The target was ribosome hibernation promoting factor.

Target sequence: MSLRISGKQMEIGDAFRTRIEDRINEAVDKYFDGGFSGKVTVEKNASRFDADCTLHIDTGVVLQSAGRAMDPQAAFDEAAEKLEKRLRRYKRRLKSHHRDSDTGLDIAYRVMAPVADEDEEVPEDFAPTVVAESTLSLRQMSVASAVIELDMKDSPVFVFRNSANDQVNIVYRRADGNIGWIDPSSGSMAAE

Starting minibinder sequence: SDEEDERRFFSLIRIFSEAWRRGRSKRELYRLLDQAMRLAERNPSLSEFIEVVEEAEESVRRR

Predicted starting complex, target first:
Amino acid sequence: MSLRISGKQMEIGDAFRTRIEDRINEAVDKYFDGGFSGKVTVEKNASRFDADCTLHIDTGVVLQSAGRAMDPQAAFDEAAEKLEKRLRRYKRRLKSHHRDSDTGLDIAYRVMAPVADEDEEVPEDFAPTVVAESTLSLRQMSVASAVIELDMKDSPVFVFRNSANDQVNIVYRRADGNIGWIDPSSGSMAAE
Amino acid sequence: SDEEDERRFFSLIRIFSEAWRRGRSKRELYRLLDQAMRLAERNPSLSEFIEVVEEAEESVRRR
């Protein structure tokens, strides 16, 4: 195990460091016997704390999670809970027999993609069509408009092209009832 | 390529959103999310979107 733990705008005390190490090792050991390497960063931002966990499992998989709270331990606990869910999902996928699942899943997906033969189209510029400049055929709009679309649609997720930076963004409904927003070019505005 | 993985990932999320609206089965919805998750897990540029897939899975479970 090789876990690097660091603080930004705060120090990580020995007790907290031990808690982080124990929690991560416990989560990984539930699902894998092999080694891992990783990084945990806890950052103080004014009155809030952000925890970021990244693990590299020796199978080559990278798992990442984040948490935010008014207390650094709570921020880490949220990130750790998400990380464990991803470990569990990854383990389940392995147990479902990669050969059969991959073959069956790929075949079923292709059939669903041509669900468009029922008058529903797979995005044509994604699938083999000439995706000039490798862009998806996504509606361009502001984040505010995308949130309205999410509220109006009977769907927990909405993908769009952000008019402010011309990047693909996603808004989605979180289990806590809030709206999540991911803009990979920003990195800083996935806040709350 | 990473760019192809990104296009596939976003396309899978769009297909999932439409399948949800059309009332497709949980099994079909989970299959779409599994494919999206595989792409997000193997491609670091998509790691930020893993939470999107996990929240979508929770939505399917509660449906």

All structures and effects came from a prediction model and its rating of the interface, not from measurement.

The first candidate carried E48P in the binder's third helix, where Glu48 had rested against target Pro184. Computed binding went up, and this candidate became the baseline. The binder shifted, leaving Pro48 only grazing target Ile182, so the contacts did not explain the gain.

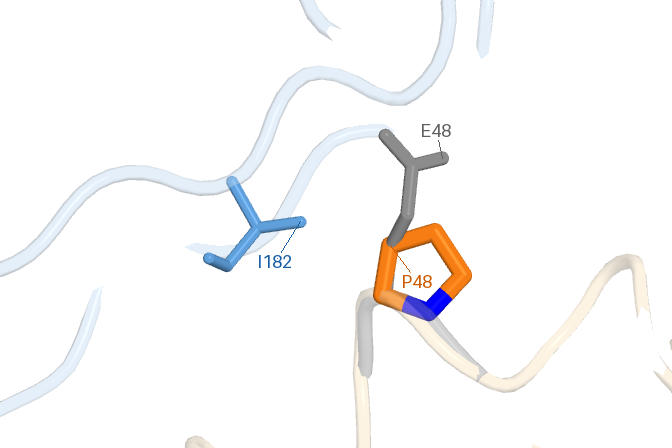
E48P near target Ile182, with the old side chain in gray, the new one in orange and the target in blue. Only one of the repeated predictions is pictured each time, with dashes for its possible hydrogen bonds; the text counts only contacts that most of the models share.

E51L replaced a third-helix glutamate that lay against target Tyr172, hydrogen-bonded to it and formed a salt bridge with target Arg174. The candidate was expected to be a weaker binder than the baseline and was dropped. Leu51 hardly reached Tyr172, and binder Arg14 lost a hydrogen bond to the backbone of target Ser137. Leucine's inability to replace either polar interaction of the carboxylate probably contributed.

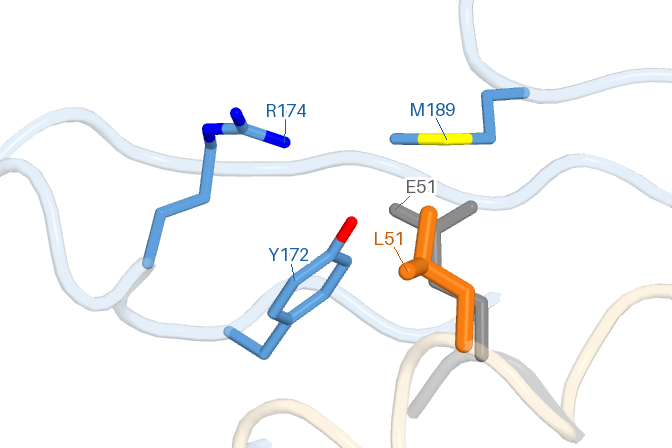
E51L with target Tyr172, Arg174 and Met189.

The next candidate combined R31L, E51Q, E55I and E58L. Binder Arg31, in the second helix, had no steady partner. In the third, Glu51 and Glu55 both engaged target Tyr172 and Arg174, while Glu55 also hydrogen-bonded to the backbone of target Ala175, which Glu58 brushed. Computed binding went down sharply, and the baseline stood. The binder could not be placed reliably. Removing the acids beside Arg174 was a plausible cause, though no mutation was isolated.

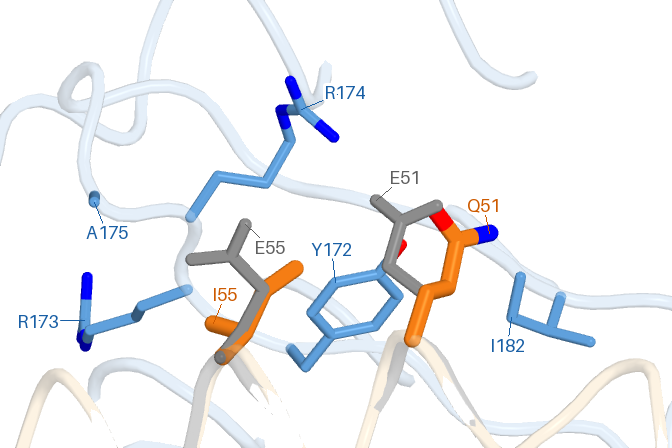
E55I and E51Q overlaid on the baseline pose, near target Tyr172, Arg174 and Ala175.

F16A, E18L, E55N and E58Y were made together. In the binder's first helix, Phe16 covered target Pro156 and Val157, and Glu18 sat near the like charge of target Asp52. Binder Glu55 and Glu58 met the target around Ala175. This candidate was expected to be a much weaker binder and was discarded. No dependable pose emerged, but losing both an aromatic cover and the Glu55 carboxylate may have loosened two helices at once.

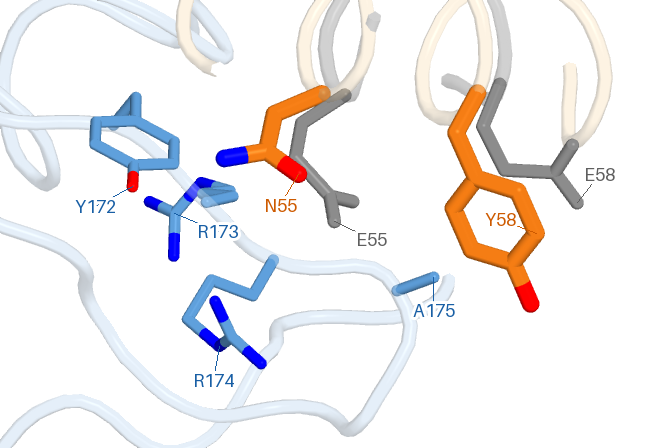
E55N and E58Y overlaid on the baseline pose, beside target Tyr172 through Ala175.

S45Y altered a serine early in the third helix that had no consistent target contact. Computed binding went up, and the mutation joined E48P in the baseline. Tyr45 hydrogen-bonded to target Gln167 and leaned on target Pro184, suggesting that its ring and hydroxyl reached partners too distant for serine. As the pose adjusted, binder Arg21 traded a salt bridge with target Asp52 for contact with Ser155, and binder Arg14 left target Leu136.

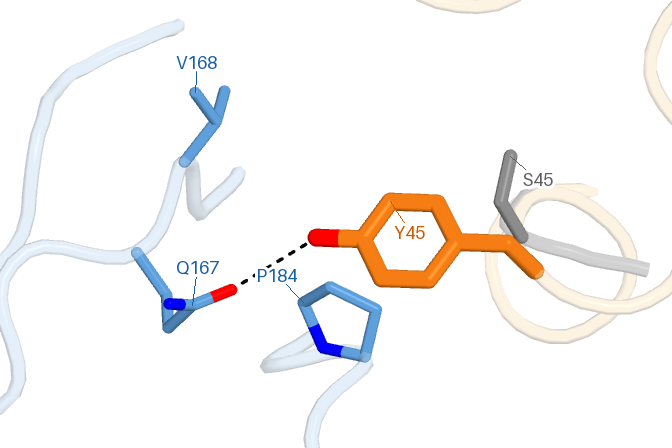
S45Y with target Gln167, Val168 and Pro184.

R24D reversed the charge of a binder loop residue that had skimmed target Met112. The result was expected to be a weaker binder, so Arg24 stayed. Asp24 found no regular partner. In the altered pose, binder Met37 met target Arg89, and binder Arg21 approached target Lys153, where repulsion between positive charges may have contributed to the decline.

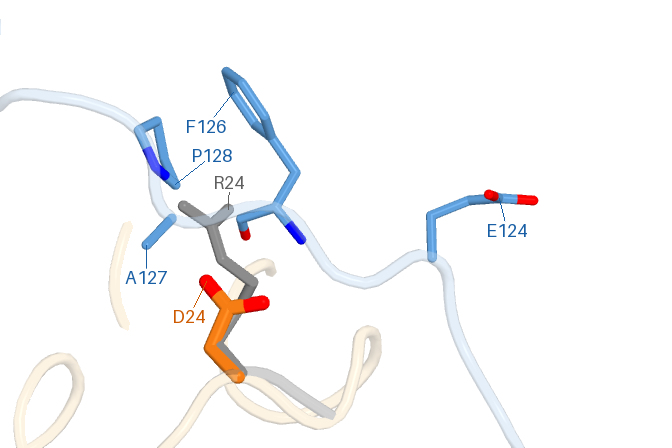
R24D with target Glu124, Phe126, Ala127 and Pro128.

R14I changed a first-helix arginine that lay against target Val159. Computed binding went up, and the mutation was carried forward. Ile14 kept that contact and added target Tyr109, although binder Phe10 slipped off Val159. A compact hydrophobic side chain probably suited this nonpolar patch better than a long, charged one.

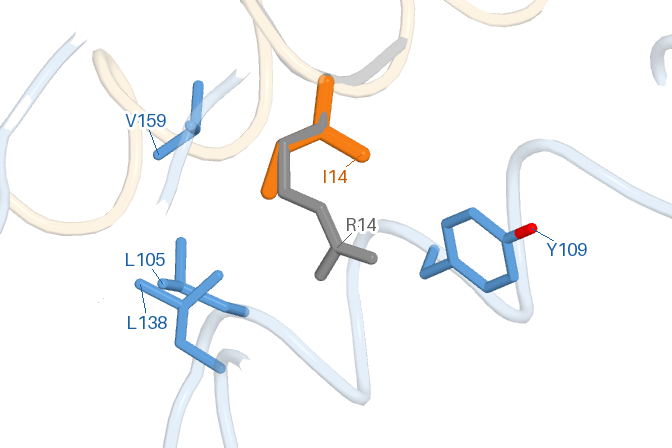
R14I among target Leu105, Tyr109, Leu138 and Val159.

Another candidate carried F9H, F10Y, R24Q and E51D. In the first helix, Phe9 grazed target Ile170, and Phe10 sat on target Val168 and Ile170. Binder Arg24 now brushed target Val115 and Glu118, while Glu51 held target Tyr172 and Arg174. Computed binding went down steeply, and none of the mutations was kept. Tyr10 and Asp51 preserved their predecessors' contacts, whereas His9 and Gln24 made no lasting ones. Binder Tyr45 left target Pro184, and binder Glu55 gained a salt bridge to Arg174. These modest differences did not account for so large a drop.

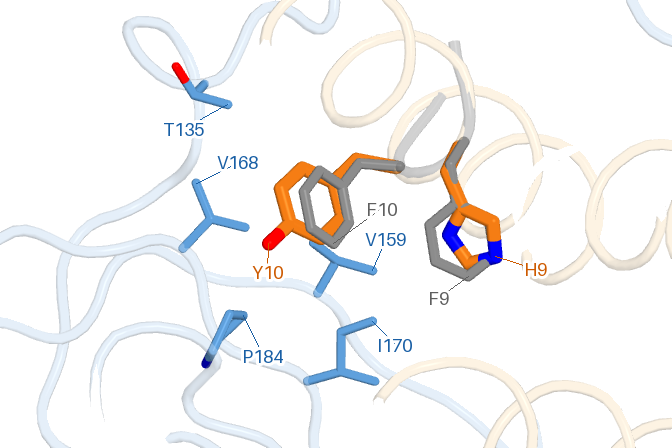
F10Y and F9H with target Val159, Val168, Ile170 and Pro184.

F10E, I14L, S17L and P44E came next. Binder Phe10 contacted target Val168 and Ile170, and Ile14 contacted target Tyr109 and Val159. On the same helix, Ser17 hydrogen-bonded to target Ser155 and the Val157 backbone, while third-helix Pro44 had no steady partner. The candidate was expected to be a far weaker binder and was set aside. Its position on the target was uncertain. Placing the charge of Glu10 against hydrophobic strands was one likely cost, inseparable here from the other mutations.

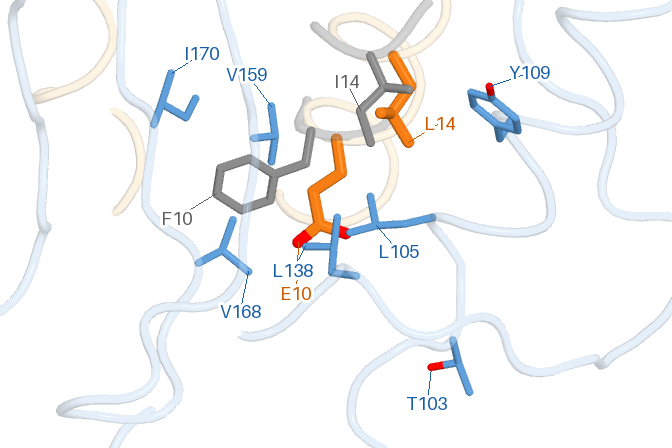
F10E and I14L overlaid on the baseline pose, near target Tyr109, Val159, Val168 and Ile170.

S17R, R27M, F49M and E51K spanned all three helices. Binder Ser17 bonded to target Ser155 and Val157, Arg27 formed a salt bridge with target Glu121, Phe49 nestled among target Ile170, Ile182 and Pro184, and Glu51 engaged target Tyr172 and Arg174. Computed binding went down greatly, leaving the baseline unchanged. Met49 kept the same partners, but Met27 lost its contact. Arg17 bonded to Ser155 and reached target Phe158, and Lys51 still touched Tyr172. However, these two now lay near target Lys153 and Arg174, respectively, suggesting repulsion at both sites.

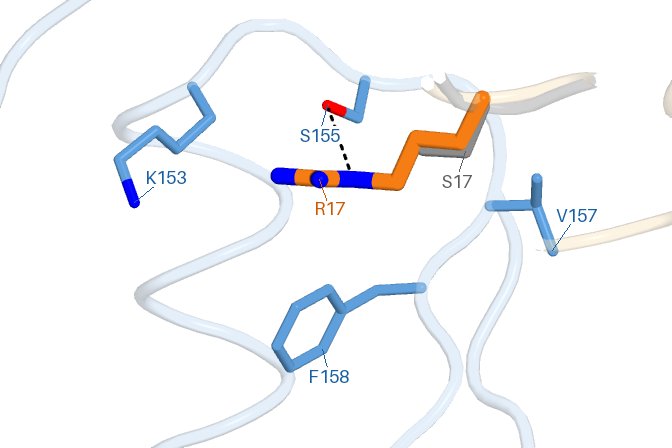
S17R with target Lys153, Ser155, Val157 and Phe158.

N43D introduced an acid at a binder loop position with no persistent target contact. Computed binding stayed about level, and the mutation was not adopted. Asp43 also lacked a partner, which probably explained the tolerance, although the pose moved enough for binder Ile15 to meet target Val131.

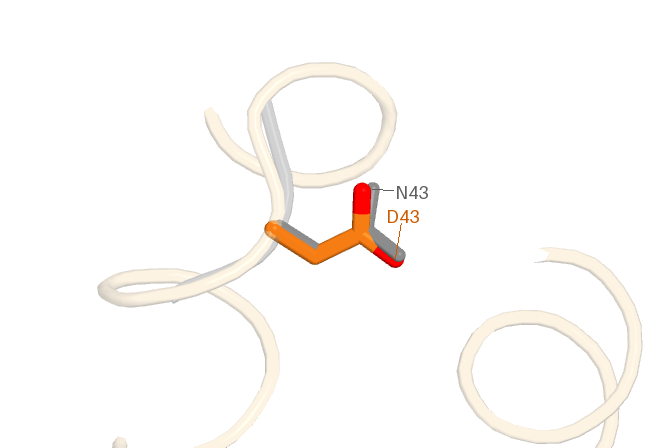
N43D, with no target residue close enough to be drawn.

L32N put a polar side chain in place of a second-helix leucine that rested on target Phe126. The candidate was expected to bind about as well as the baseline, which was retained. Asn32 did not hold the contact, implying that it had contributed little.

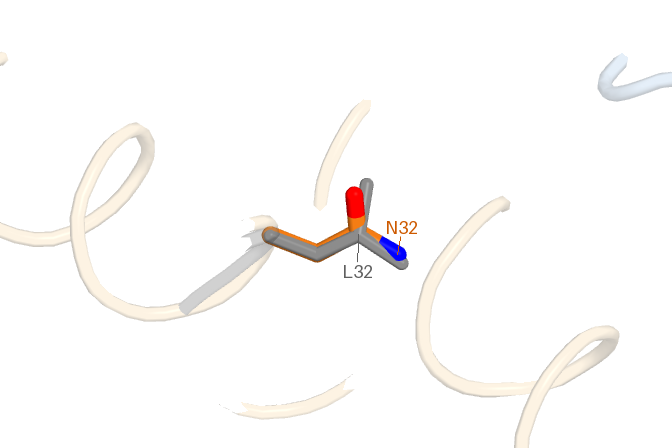
L32N, with no target residue within drawing range.

E6D, R24M, E51V and E55W were tried as a group. First-helix Glu6 had no regular partner, Arg24 lightly touched target Val115 and Glu118, and binder Glu51 and Glu55 held target Tyr172 and Arg174. Computed binding went down by a wide margin, and the group was rejected. No trustworthy pose was obtained. As before, removing both third-helix carboxylates was a reasonable but unproven explanation.

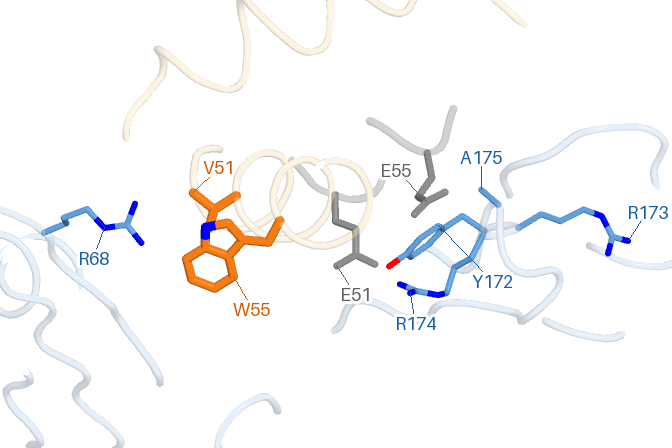
E55W and E51V overlaid on the baseline pose, near target Arg68, Tyr172, Arg174 and Ala175.

D2W replaced an aspartate at the start of the first helix that made no sustained contact with the target. This candidate was expected to be a weaker binder, and Asp2 was kept. Trp2 found no partner either. The pose shifted and binder Val52 parted from target Ile182, but nothing at the mutated site explained the loss.

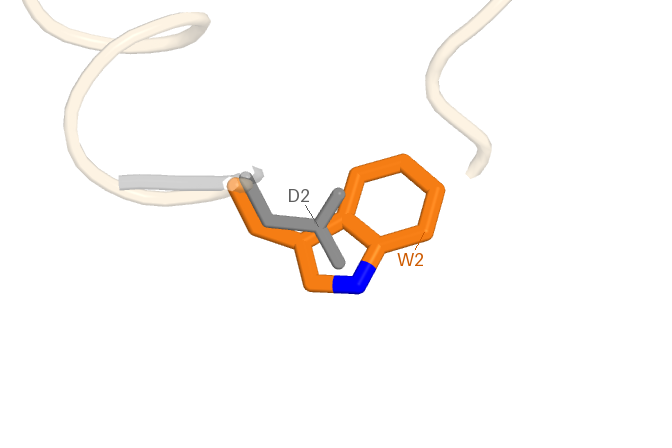
D2W, with no target residue near enough to show.

S17G, R21I, G23M and S59L were introduced together. Binder Ser17 hydrogen-bonded to target Ser155 and Val157, and Arg21, a turn further along, leaned on Ser155. Loop residue Gly23 had no steady contact, and third-helix Ser59 touched target Pro156. Computed binding went up, and all four entered the baseline. Gly17 gave up the hydrogen bonds, Ile21 lay against target Asp154 and Ser155, Met23 reached target Ala66 and Arg68, and Leu59 settled on target Arg173 and Ala175. Elsewhere, binder Phe10 regained target Val159, Glu55 formed a salt bridge with target Arg174, and Glu58 closed on Ala175, while Val52 lost target Ile182. Broader packing may have outweighed the lost bonds, but no single mutation could be credited.

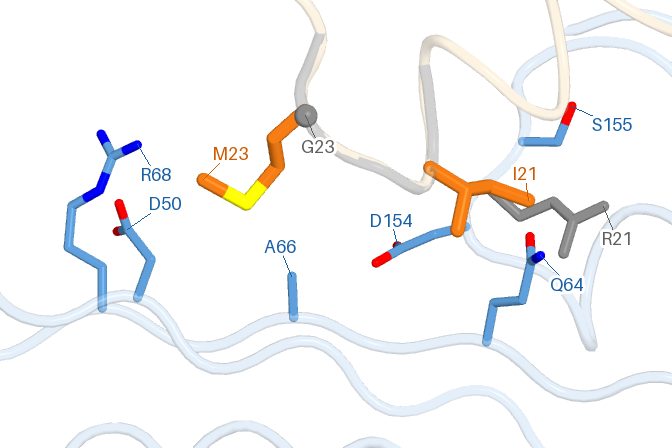
R21I and G23M with target Ala66, Arg68, Asp154 and Ser155.

That candidate was the best overall. Carrying R14I, S17G, R21I, G23M, S45Y, E48P and S59L, it had a confidently predicted interface and was expected to be a much stronger binder than the starting design.

Final sequence: SDEEDERRFFSLIIIFGEAWIRMRSKRELYRLLDQAMRLAERNPYLSPFIEVVEEAEELVRRR

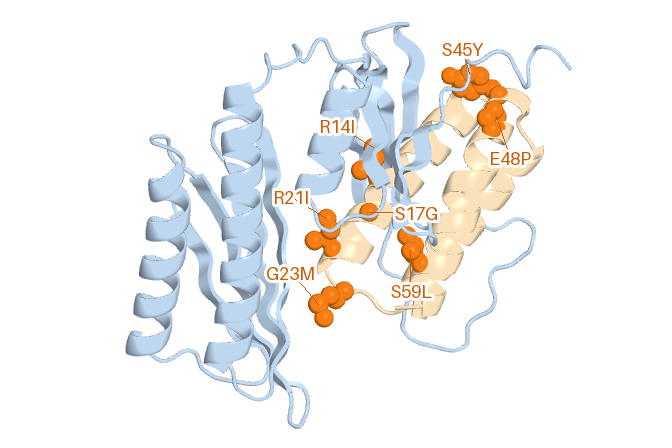
The final complex, with the target in pale blue, the binder in pale orange and side chains that differ from the start as orange spheres.

The predictions favored a hydrophobic binder face over target Pro156, Val157, Val159, Val168, Ile170 and Ile182, supplied by Phe10, Ile13, Ile14, Phe16, Phe49 and Val52. Beside it, binder Trp20 hydrogen-bonded to the backbone of target Asp154. Single mutations supported isoleucine at binder position 14, tyrosine at 45 to reach target Gln167 and Pro184, proline at 48 for unclear reasons, and glutamate at 51 to engage target Tyr172 and Arg174. Support for glutamate at 55, glycine at 17 and nonpolar side chains at 21, 23 and 59 came only from combinations, while positions 32 and 43 tolerated the polar replacements tried.

The predictions disfavored binder Leu51, Asp24 and Trp2 individually. They also disfavored every combination that removed Glu55, replaced Phe10 or Phe16, or put new positive side chains beside target Lys153 and Arg174.